# Fitting a nanobody to a UPF0102 protein

The starting design is a nanobody that sits across a helix and the neighbouring strand of its target, UPF0102 protein DBX45_01420 from an Oscillospiraceae bacterium.

Target: MKDKAAEFITPEEQAKHKRAVGADGETAACELLGKKGYEITARNYRAGRGEIDIIARSERHIVFVEVKTRTAGTLIQGAAAVDRGKRRSIIACARQYLDTHQLDLYPRFDVIEVYTQDGSVIEINHIENAFDGRGRPTV

Starting nanobody: QVQLVESGGGLVQAGGSLRLSCAASGFTVSTNSMYWYRQAPGKEREWVAAILIVLNSIEYADSVKGRFTISRDNAKNTVYLQMNSLKPEDTAVYYCYVILNGSYWGQGTQVTVSA

Computed backbone of the complex, before any changes:
């Protein structure tokens, strides 16, 4: 068994691994959801002409997540700014998922905003229930 | 094929220590975030510890901070959970977990802490 050095990734090793994997906003969102106790049931789910970045579940909810990656400090920094067409596409795709999986869970549509600076994630904002099943923003 | 195999569970007296192992195959531990969860009888599965690659952090649930340590051996593609100062309330099935294209769980290993 290796000692301390084998048990932790050094800052330099983490930087090398991050470059190889990328500053992936979806992966950061999955990490946040995992830490919050959600089970990720699918990533990049496609149905019809739509795609959902992450589908996750909790005890009571099946959650359809759109991930928005933003450079820190951009002027157009809005919570839950998912355009109307994208919201309709996500909802249509979610309905097909629900039709094929027959879950007894409440649907929820979330947005996770991932802020990057110099290729690193510096902040994540999880907006639960960002729009309803008719596509209307709730926040 | 993604597989996670936990081992190292057992019966231990309060105040004792155990080291759990999670042998991974089908993916590389060094480039993926790795998690420990636990589930006590009649309770929901709860998060215990994580190594988060993209967020660049090692995190613990408040109930285990200072007592548990998550670590990795990249050469063995294995994740560990060192559990010290064990309490009866730490009794649970402990699961290794990874998020790749979906969620993958190990089979779990039972930890029982007697008073």
């Amino acid at each position: 068994m290796k000692d301390k050095a084998a048990e932790f990734i050094t800052p330099e090793e983490q930087a090398k691994h991050k470059r190889a994997v990328g500053a992936d906003g979806e992966t950061a969102a999955c990490e946040l959801l995992g830490k919050k106790g959600y089970e990720i049931t699918a990533r990049n789910y496609r149905a019809g002409r739509g795609e959902i970045d992450i589908i996750a579940r909790s005890e009571r909810h099946i959650v359809f997540v759109e991930v928005k990656t933003r450079t820190a400090g951009t002027l157009i920094q809005g919570a839950a700014a998912v355009d109307r067409g994208k919201r309709r596409s996500i909802i249509a795709c979610a309905r097909q998922y629900l039709d094929t999986h027959q879950l007894d869970l409440y649907p929820r549509f979330d947005v996770i905003e991932v802020y990057t600076q110099d290729g690193s994630v510096i902040e994540i904002n999880h907006i639960e229930n960002a729009f309803d099943g008719r596509g209307r923003p709730t926040v | 094929q993604v597989q996670l195999v936990e081992s190292g569970g057992g019966l231990v007296q309060a105040g004792g220590s155990l080291r759990l192992s999670c042998a991974a195959s089908g993916f590389t531990v060094s480039t993926n975030s790795m998690y420990w969860y636990r589930q006590a009888p009649g309770k929901e599965r709860e998060w215990v510890a994580a190594i988060l690659i993209v967020l660049n952090s090692i995190e613990y649930a408040d109930s285990v901070k200072g007592r548990f340590t998550i670590s990795r051996d990249n050469a063995k593609n294995t994740v560990y959970l060192q559990m010290n100062s064990l309490k009866p309330e730490d009794t649970a099935v402990y699961y290794c977990y990874v998020i790749l294209n979906g969620s993958y769980w190990g089979q779990g290993t039972q930890v029982t802490v007697s008073a």

Residues are numbered sequentially along each chain. The binder's CDR2 backbone hydrogen bonds to target Glu31 on the helix, while binder Trp47 and Glu59 meet target Lys35. CDR3 lies along the strand around target Ile40.

Every structure and outcome here is a computer prediction, with no binding measured. Each mutant is compared with its parent, the best design so far, and all replacements are in the binder.

## Helix and strand

Problem: Isoleucine 53 hydrogen bonds to target Glu31 through its backbone. What follows from changing isoleucine 53 to threonine?

Solution: The mutant ranks worse and is dropped. It has no reliable placement on the target. Threonine offers the same backbone, so its smaller, more polar side chain is the likely cause.

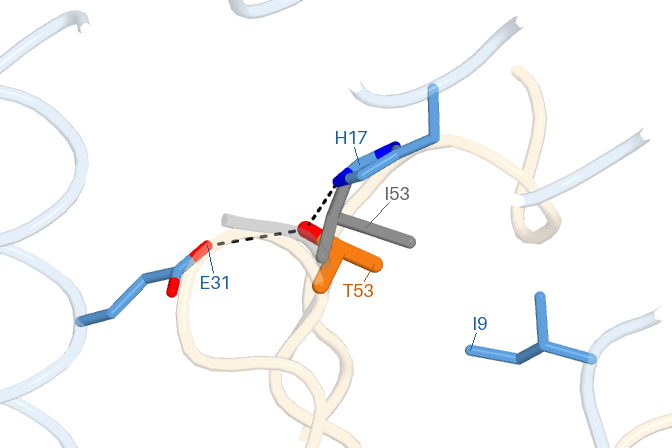
Isoleucine 53 (gray) to threonine (orange), with target Ile9, His17 and Glu31 in blue. Each close-up shows one of several predicted models, with close polar atoms joined by dashes; the text goes by what most predictions agree on, which may be fewer bonds.

Problem: Tyrosine 97 in CDR3 grazes target Tyr38, Glu39 and Ile40. How does tyrosine 97 to tryptophan fare?

Solution: Predicted binding is weaker, so tyrosine stays. The complex is uncertain, but the larger ring may fit poorly beside the strand.

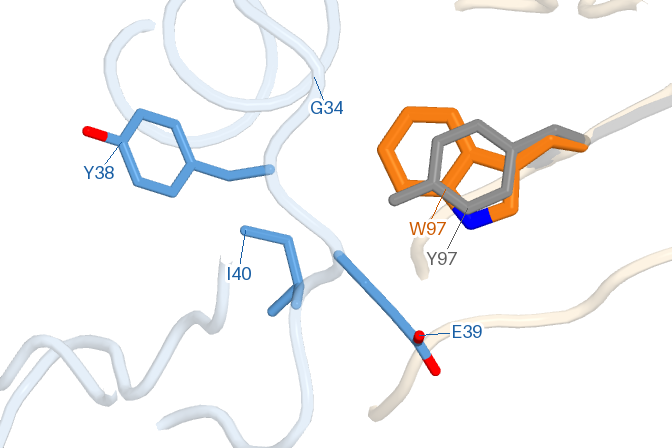
Tyrosine 97 to tryptophan, overlaid on the parent's pose near target Tyr38, Glu39 and Ile40.

Problem: Serine 33 in CDR1 rests against target Glu31 and hydrogen bonds to it. What does serine 33 to proline do?

Solution: This mutant ranks far better and becomes the parent. Pro33 still touches Glu31, without the hydrogen bond. Binder Tyr35 and Tyr37 gain hydrogen bonds to the target backbone at Glu31 and Gly37, respectively. Binder Tyr35 also gains packing against target Lys35, while binder Glu59 loses it. Proline's rigidity may seat these tyrosines better.

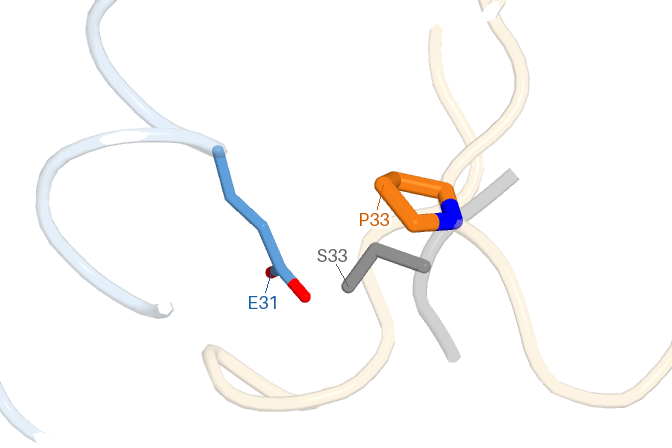
Serine 33 to proline, beside target Glu31.

Problem: Leucine 52 touches target Glu31, serine 57 has no lasting contact, and tyrosine 97 now hydrogen bonds to the backbone of target Tyr38. What about leucine 52 to arginine, serine 57 to alanine and tyrosine 97 to valine together?

Solution: Predicted binding is far weaker, and the parent stands. No dependable complex emerges. Losing the tyrosine hydroxyl or adding charge at a packing position could be responsible.

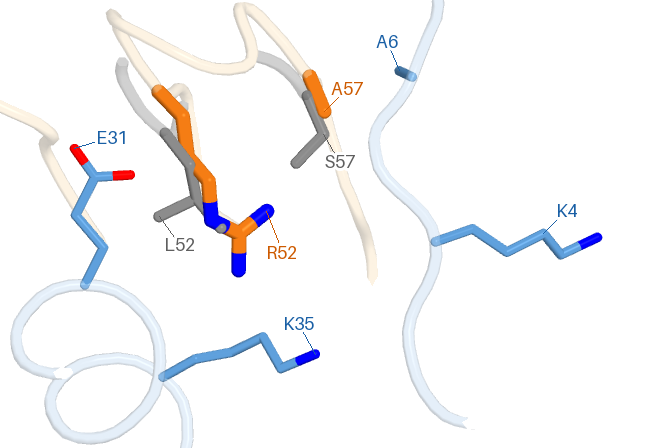
Leucine 52 to arginine and serine 57 to alanine, overlaid near target Lys4, Ala6, Glu31 and Lys35.

## CDR2 and CDR3

Problem: Leucine 52 and the backbone of isoleucine 53 meet target Glu31, while glycine 102 brushes target Ile40. What comes of leucine 52 to phenylalanine, isoleucine 53 to leucine and glycine 102 to valine?

Solution: The combination ranks better, and all three are carried forward. Phe52 spans target Glu31 and Lys35, Leu53 keeps the backbone bond and reaches target Val21, and Val102 meets target Thr41. Added nonpolar packing probably helps, though no single replacement can be credited.

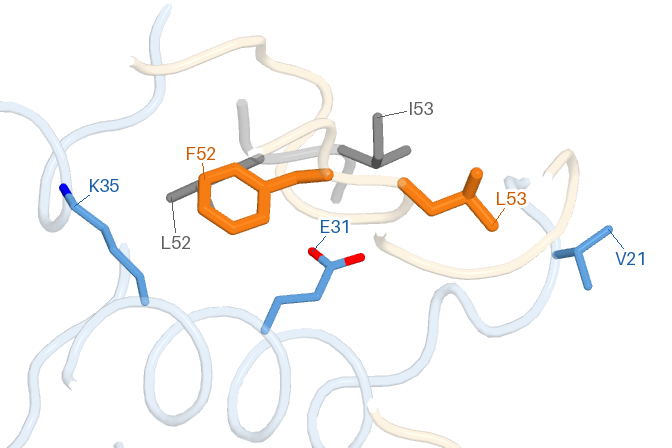
Leucine 52 to phenylalanine and isoleucine 53 to leucine, with target Val21, Glu31 and Lys35.

Problem: Phenylalanine 52 covers target Glu31 and Lys35, leucine 55 contacts target Ala28, Glu31 and Val121, and asparagine 101 skims the strand. How do phenylalanine 52 to isoleucine, leucine 55 to isoleucine and asparagine 101 to serine fare?

Solution: Together they rank far worse and are discarded. The binder's position is unresolved. Isoleucine branches close to the backbone, so two new ones might distort CDR2.

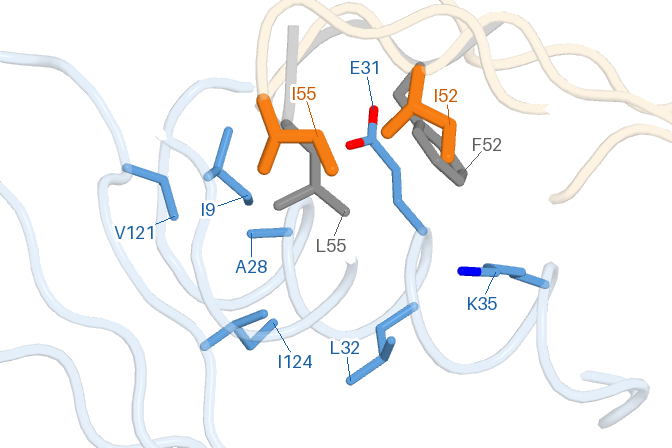
Phenylalanine 52 and leucine 55 to isoleucine, overlaid near target Ala28, Glu31, Lys35 and Val121.

Problem: Serine 103 lies against target Glu39 and hydrogen bonds to the backbone of target Ile40 through both its own backbone and its hydroxyl. What is the effect of serine 103 to leucine?

Solution: Predicted binding becomes far weaker, so serine remains. The mutant cannot be placed with confidence. Leucine lacks the hydroxyl, and its bulk may push the paired backbones apart.

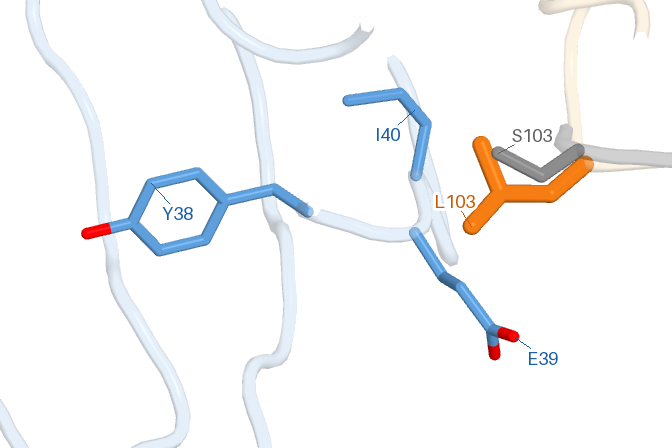
Serine 103 to leucine, overlaid near target Tyr38, Glu39 and Ile40.

Problem: Leucine 53 contacts target Val21 and Glu31, serine 57 has no regular partner, and binder glutamate 59 forms a salt bridge with target Lys35. What happens with leucine 53 to lysine, serine 57 to histidine and glutamate 59 to tryptophan?

Solution: The mutant ranks far worse and is set aside. Its geometry is uncertain, but tryptophan cannot form the salt bridge, and lysine may be ill suited beside nonpolar Val21.

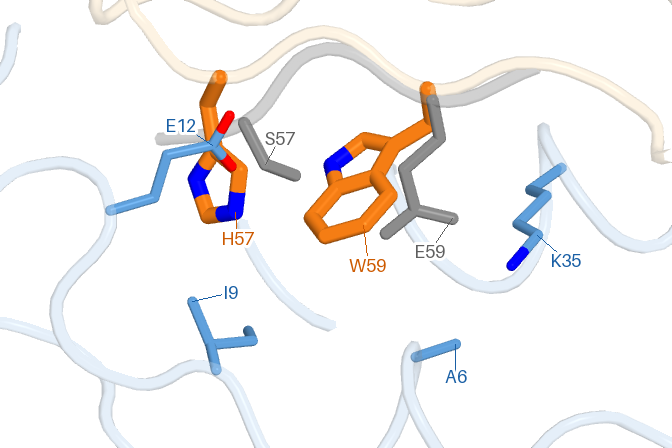
Glutamate 59 to tryptophan and serine 57 to histidine, overlaid near target Ala6, Ile9, Glu12 and Lys35.

Problem: Leucine 55 nestles among target Ala28, Glu31 and Val121, its backbone bonded to Glu31. What about leucine 55 to arginine?

Solution: Far weaker predicted binding leaves the parent in place. No trustworthy arrangement appears. A long, charged side chain probably suits this partly nonpolar patch poorly.

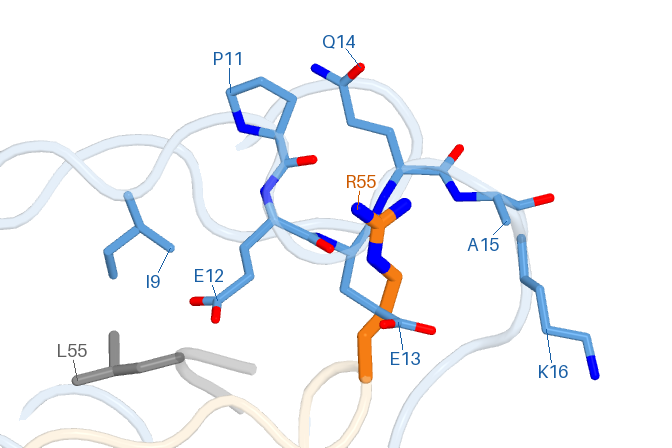
Leucine 55 to arginine, overlaid near target Ile9, Glu12, Glu13 and Lys16.

## The rim and the strand

Problem: Leucine 100 in CDR3 hydrogen bonds through its backbone to target Arg43. How does leucine 100 to asparagine compare?

Solution: Predicted binding is stronger, making this the new parent. Asn100 holds no persistent contact, while binder Val102 gains packing against target Ile40. The loop may settle more favorably, though the contacts explain this only partly.

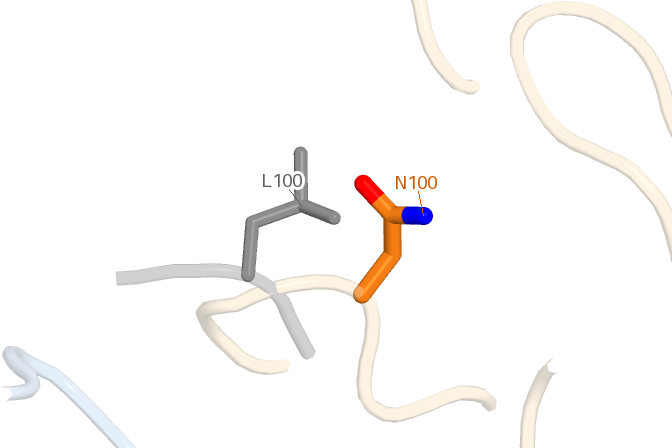
Leucine 100 to asparagine, with no target residue near enough to draw.

Problem: Asparagine 56 in CDR2 has no consistent target contact. What does asparagine 56 to proline do?

Solution: The ranking is about the same, and asparagine is retained. Proline finds no steady partner either, suggesting that this side chain contributes little.

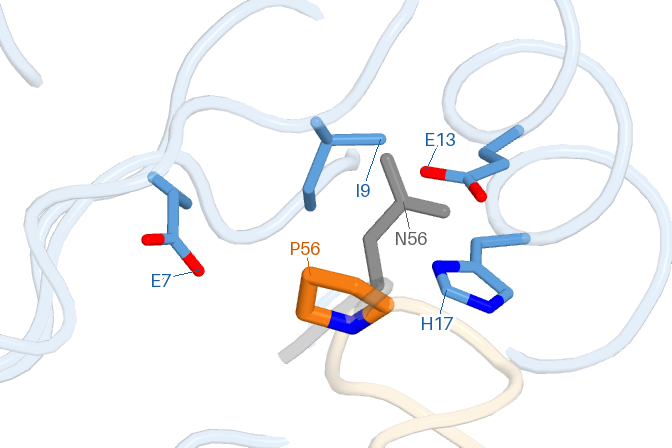
Asparagine 56 to proline, with target Glu7, Ile9, Glu13 and His17.

Problem: Tyrosine 97 touches target Gly34 and bonds to target Tyr38, asparagine 101 grazes target Ile40 and Arg43, and serine 103 pairs with Ile40. What follows from tyrosine 97 to phenylalanine, asparagine 101 to aspartate and serine 103 to valine?

Solution: This set ranks far worse and is not kept. The binder shifts: Phe97 meets target Ile40, Asp101 makes a backbone hydrogen bond with target Asn44, and Val103 lies along target Ile40 to Ala42. Other contacts appear, including a salt bridge from binder Glu44 to target Arg57, but binder Tyr35 loses its hold on the helix. Removing two hydroxyls plausibly lets the binder slide.

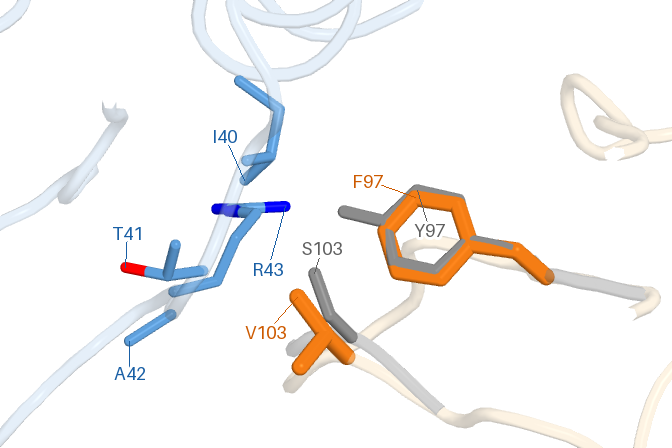
Serine 103 to valine and tyrosine 97 to phenylalanine, with the parent overlaid on the new pose near target Ile40 to Arg43.

Problem: Serine 57 in CDR2 still lacks a steady partner. What about serine 57 to histidine alone?

Solution: Predicted binding is essentially unchanged, so serine stays. His57 only brushes target Gln14. This suggests that the earlier mutant containing it suffered from Lys53, Trp59 or both.

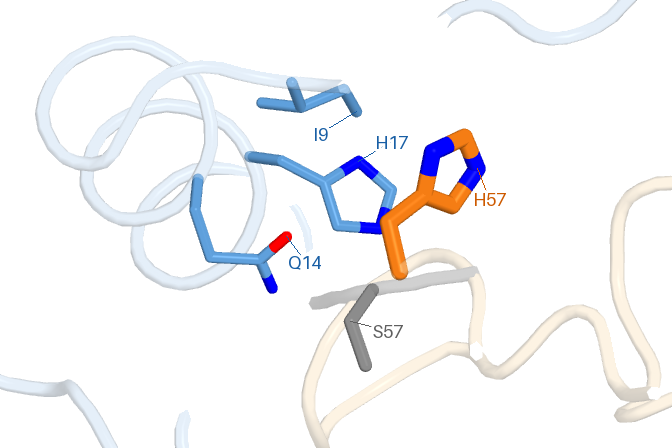
Serine 57 to histidine, with the parent overlaid on the new pose near target Ile9, Gln14 and His17.

## The helix face

Problem: Phenylalanine 52 covers target Glu31 and Lys35, and the backbones of leucines 53 and 55 bond to Glu31. How do phenylalanine 52 to tyrosine, leucine 53 to arginine and leucine 55 to threonine fare?

Solution: The mutant ranks far worse, and the parent holds. No clear binding mode is found. All three add polarity, which may disrupt the loop's packing.

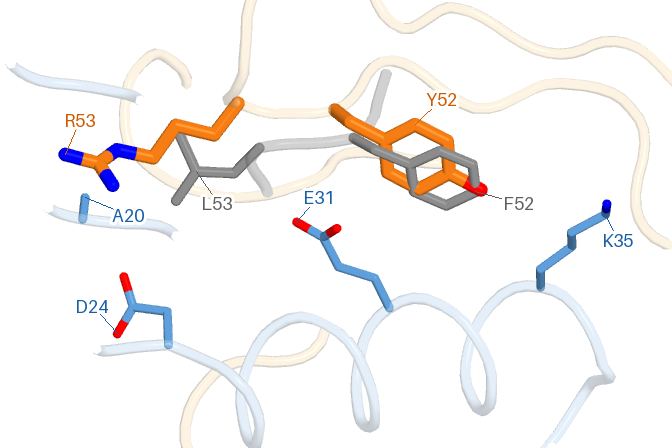
Leucine 53 to arginine and phenylalanine 52 to tyrosine, overlaid near target Ala20, Asp24, Glu31 and Lys35.

Problem: Valine 54 fits against target Val21, Thr27 and Ala28 and, like binder residues 52 and 55, engages Glu31. What comes of phenylalanine 52 to tyrosine, valine 54 to isoleucine and leucine 55 to valine?

Solution: Predicted binding is far weaker, and none is adopted. The complex is poorly defined. These conservative replacements hint that exact shape matters, though Tyr52, shared with the previous mutant, could explain both results.

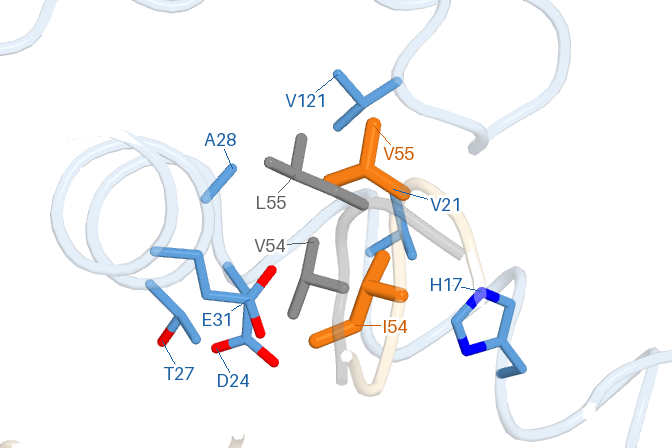
Valine 54 to isoleucine and leucine 55 to valine, overlaid near target Val21, Thr27, Ala28 and Glu31.

## The whole interface

The best design ranks far better than the start and has a confidently predicted interface. It carries Pro33, Phe52, Leu53, Asn100 and Val102.

Final nanobody: QVQLVESGGGLVQAGGSLRLSCAASGFTVSTNPMYWYRQAPGKEREWVAAIFLVLNSIEYADSVKGRFTISRDNAKNTVYLQMNSLKPEDTAVYYCYVINNVSYWGQGTQVTVSA

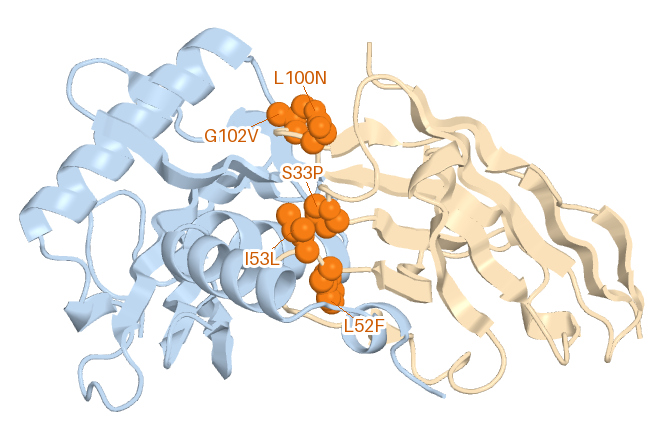
The final complex, with the target pale blue, the binder pale orange and the replaced side chains as orange spheres.

At the helix, the predictions favor a binder whose backbone at positions 53 to 55 holds target Glu31, with nonpolar Phe52, Leu53, Val54 and Leu55 shaping the loop. They favor proline at 33, with binder Tyr35 and Tyr37 bonding to the target backbone and binder Glu59 pairing with target Lys35.

At the strand, they favor the hydroxyl-bearing binder residues Tyr97 and Ser103, nonpolar packing from Ile99 and Val102, and asparagine over leucine at 100. Binder positions 56 and 57 tolerate the single replacements tried.

The predictions argue against polar or charged side chains at binder positions 53 and 55, a larger ring at 97, and nonpolar bulk at 103.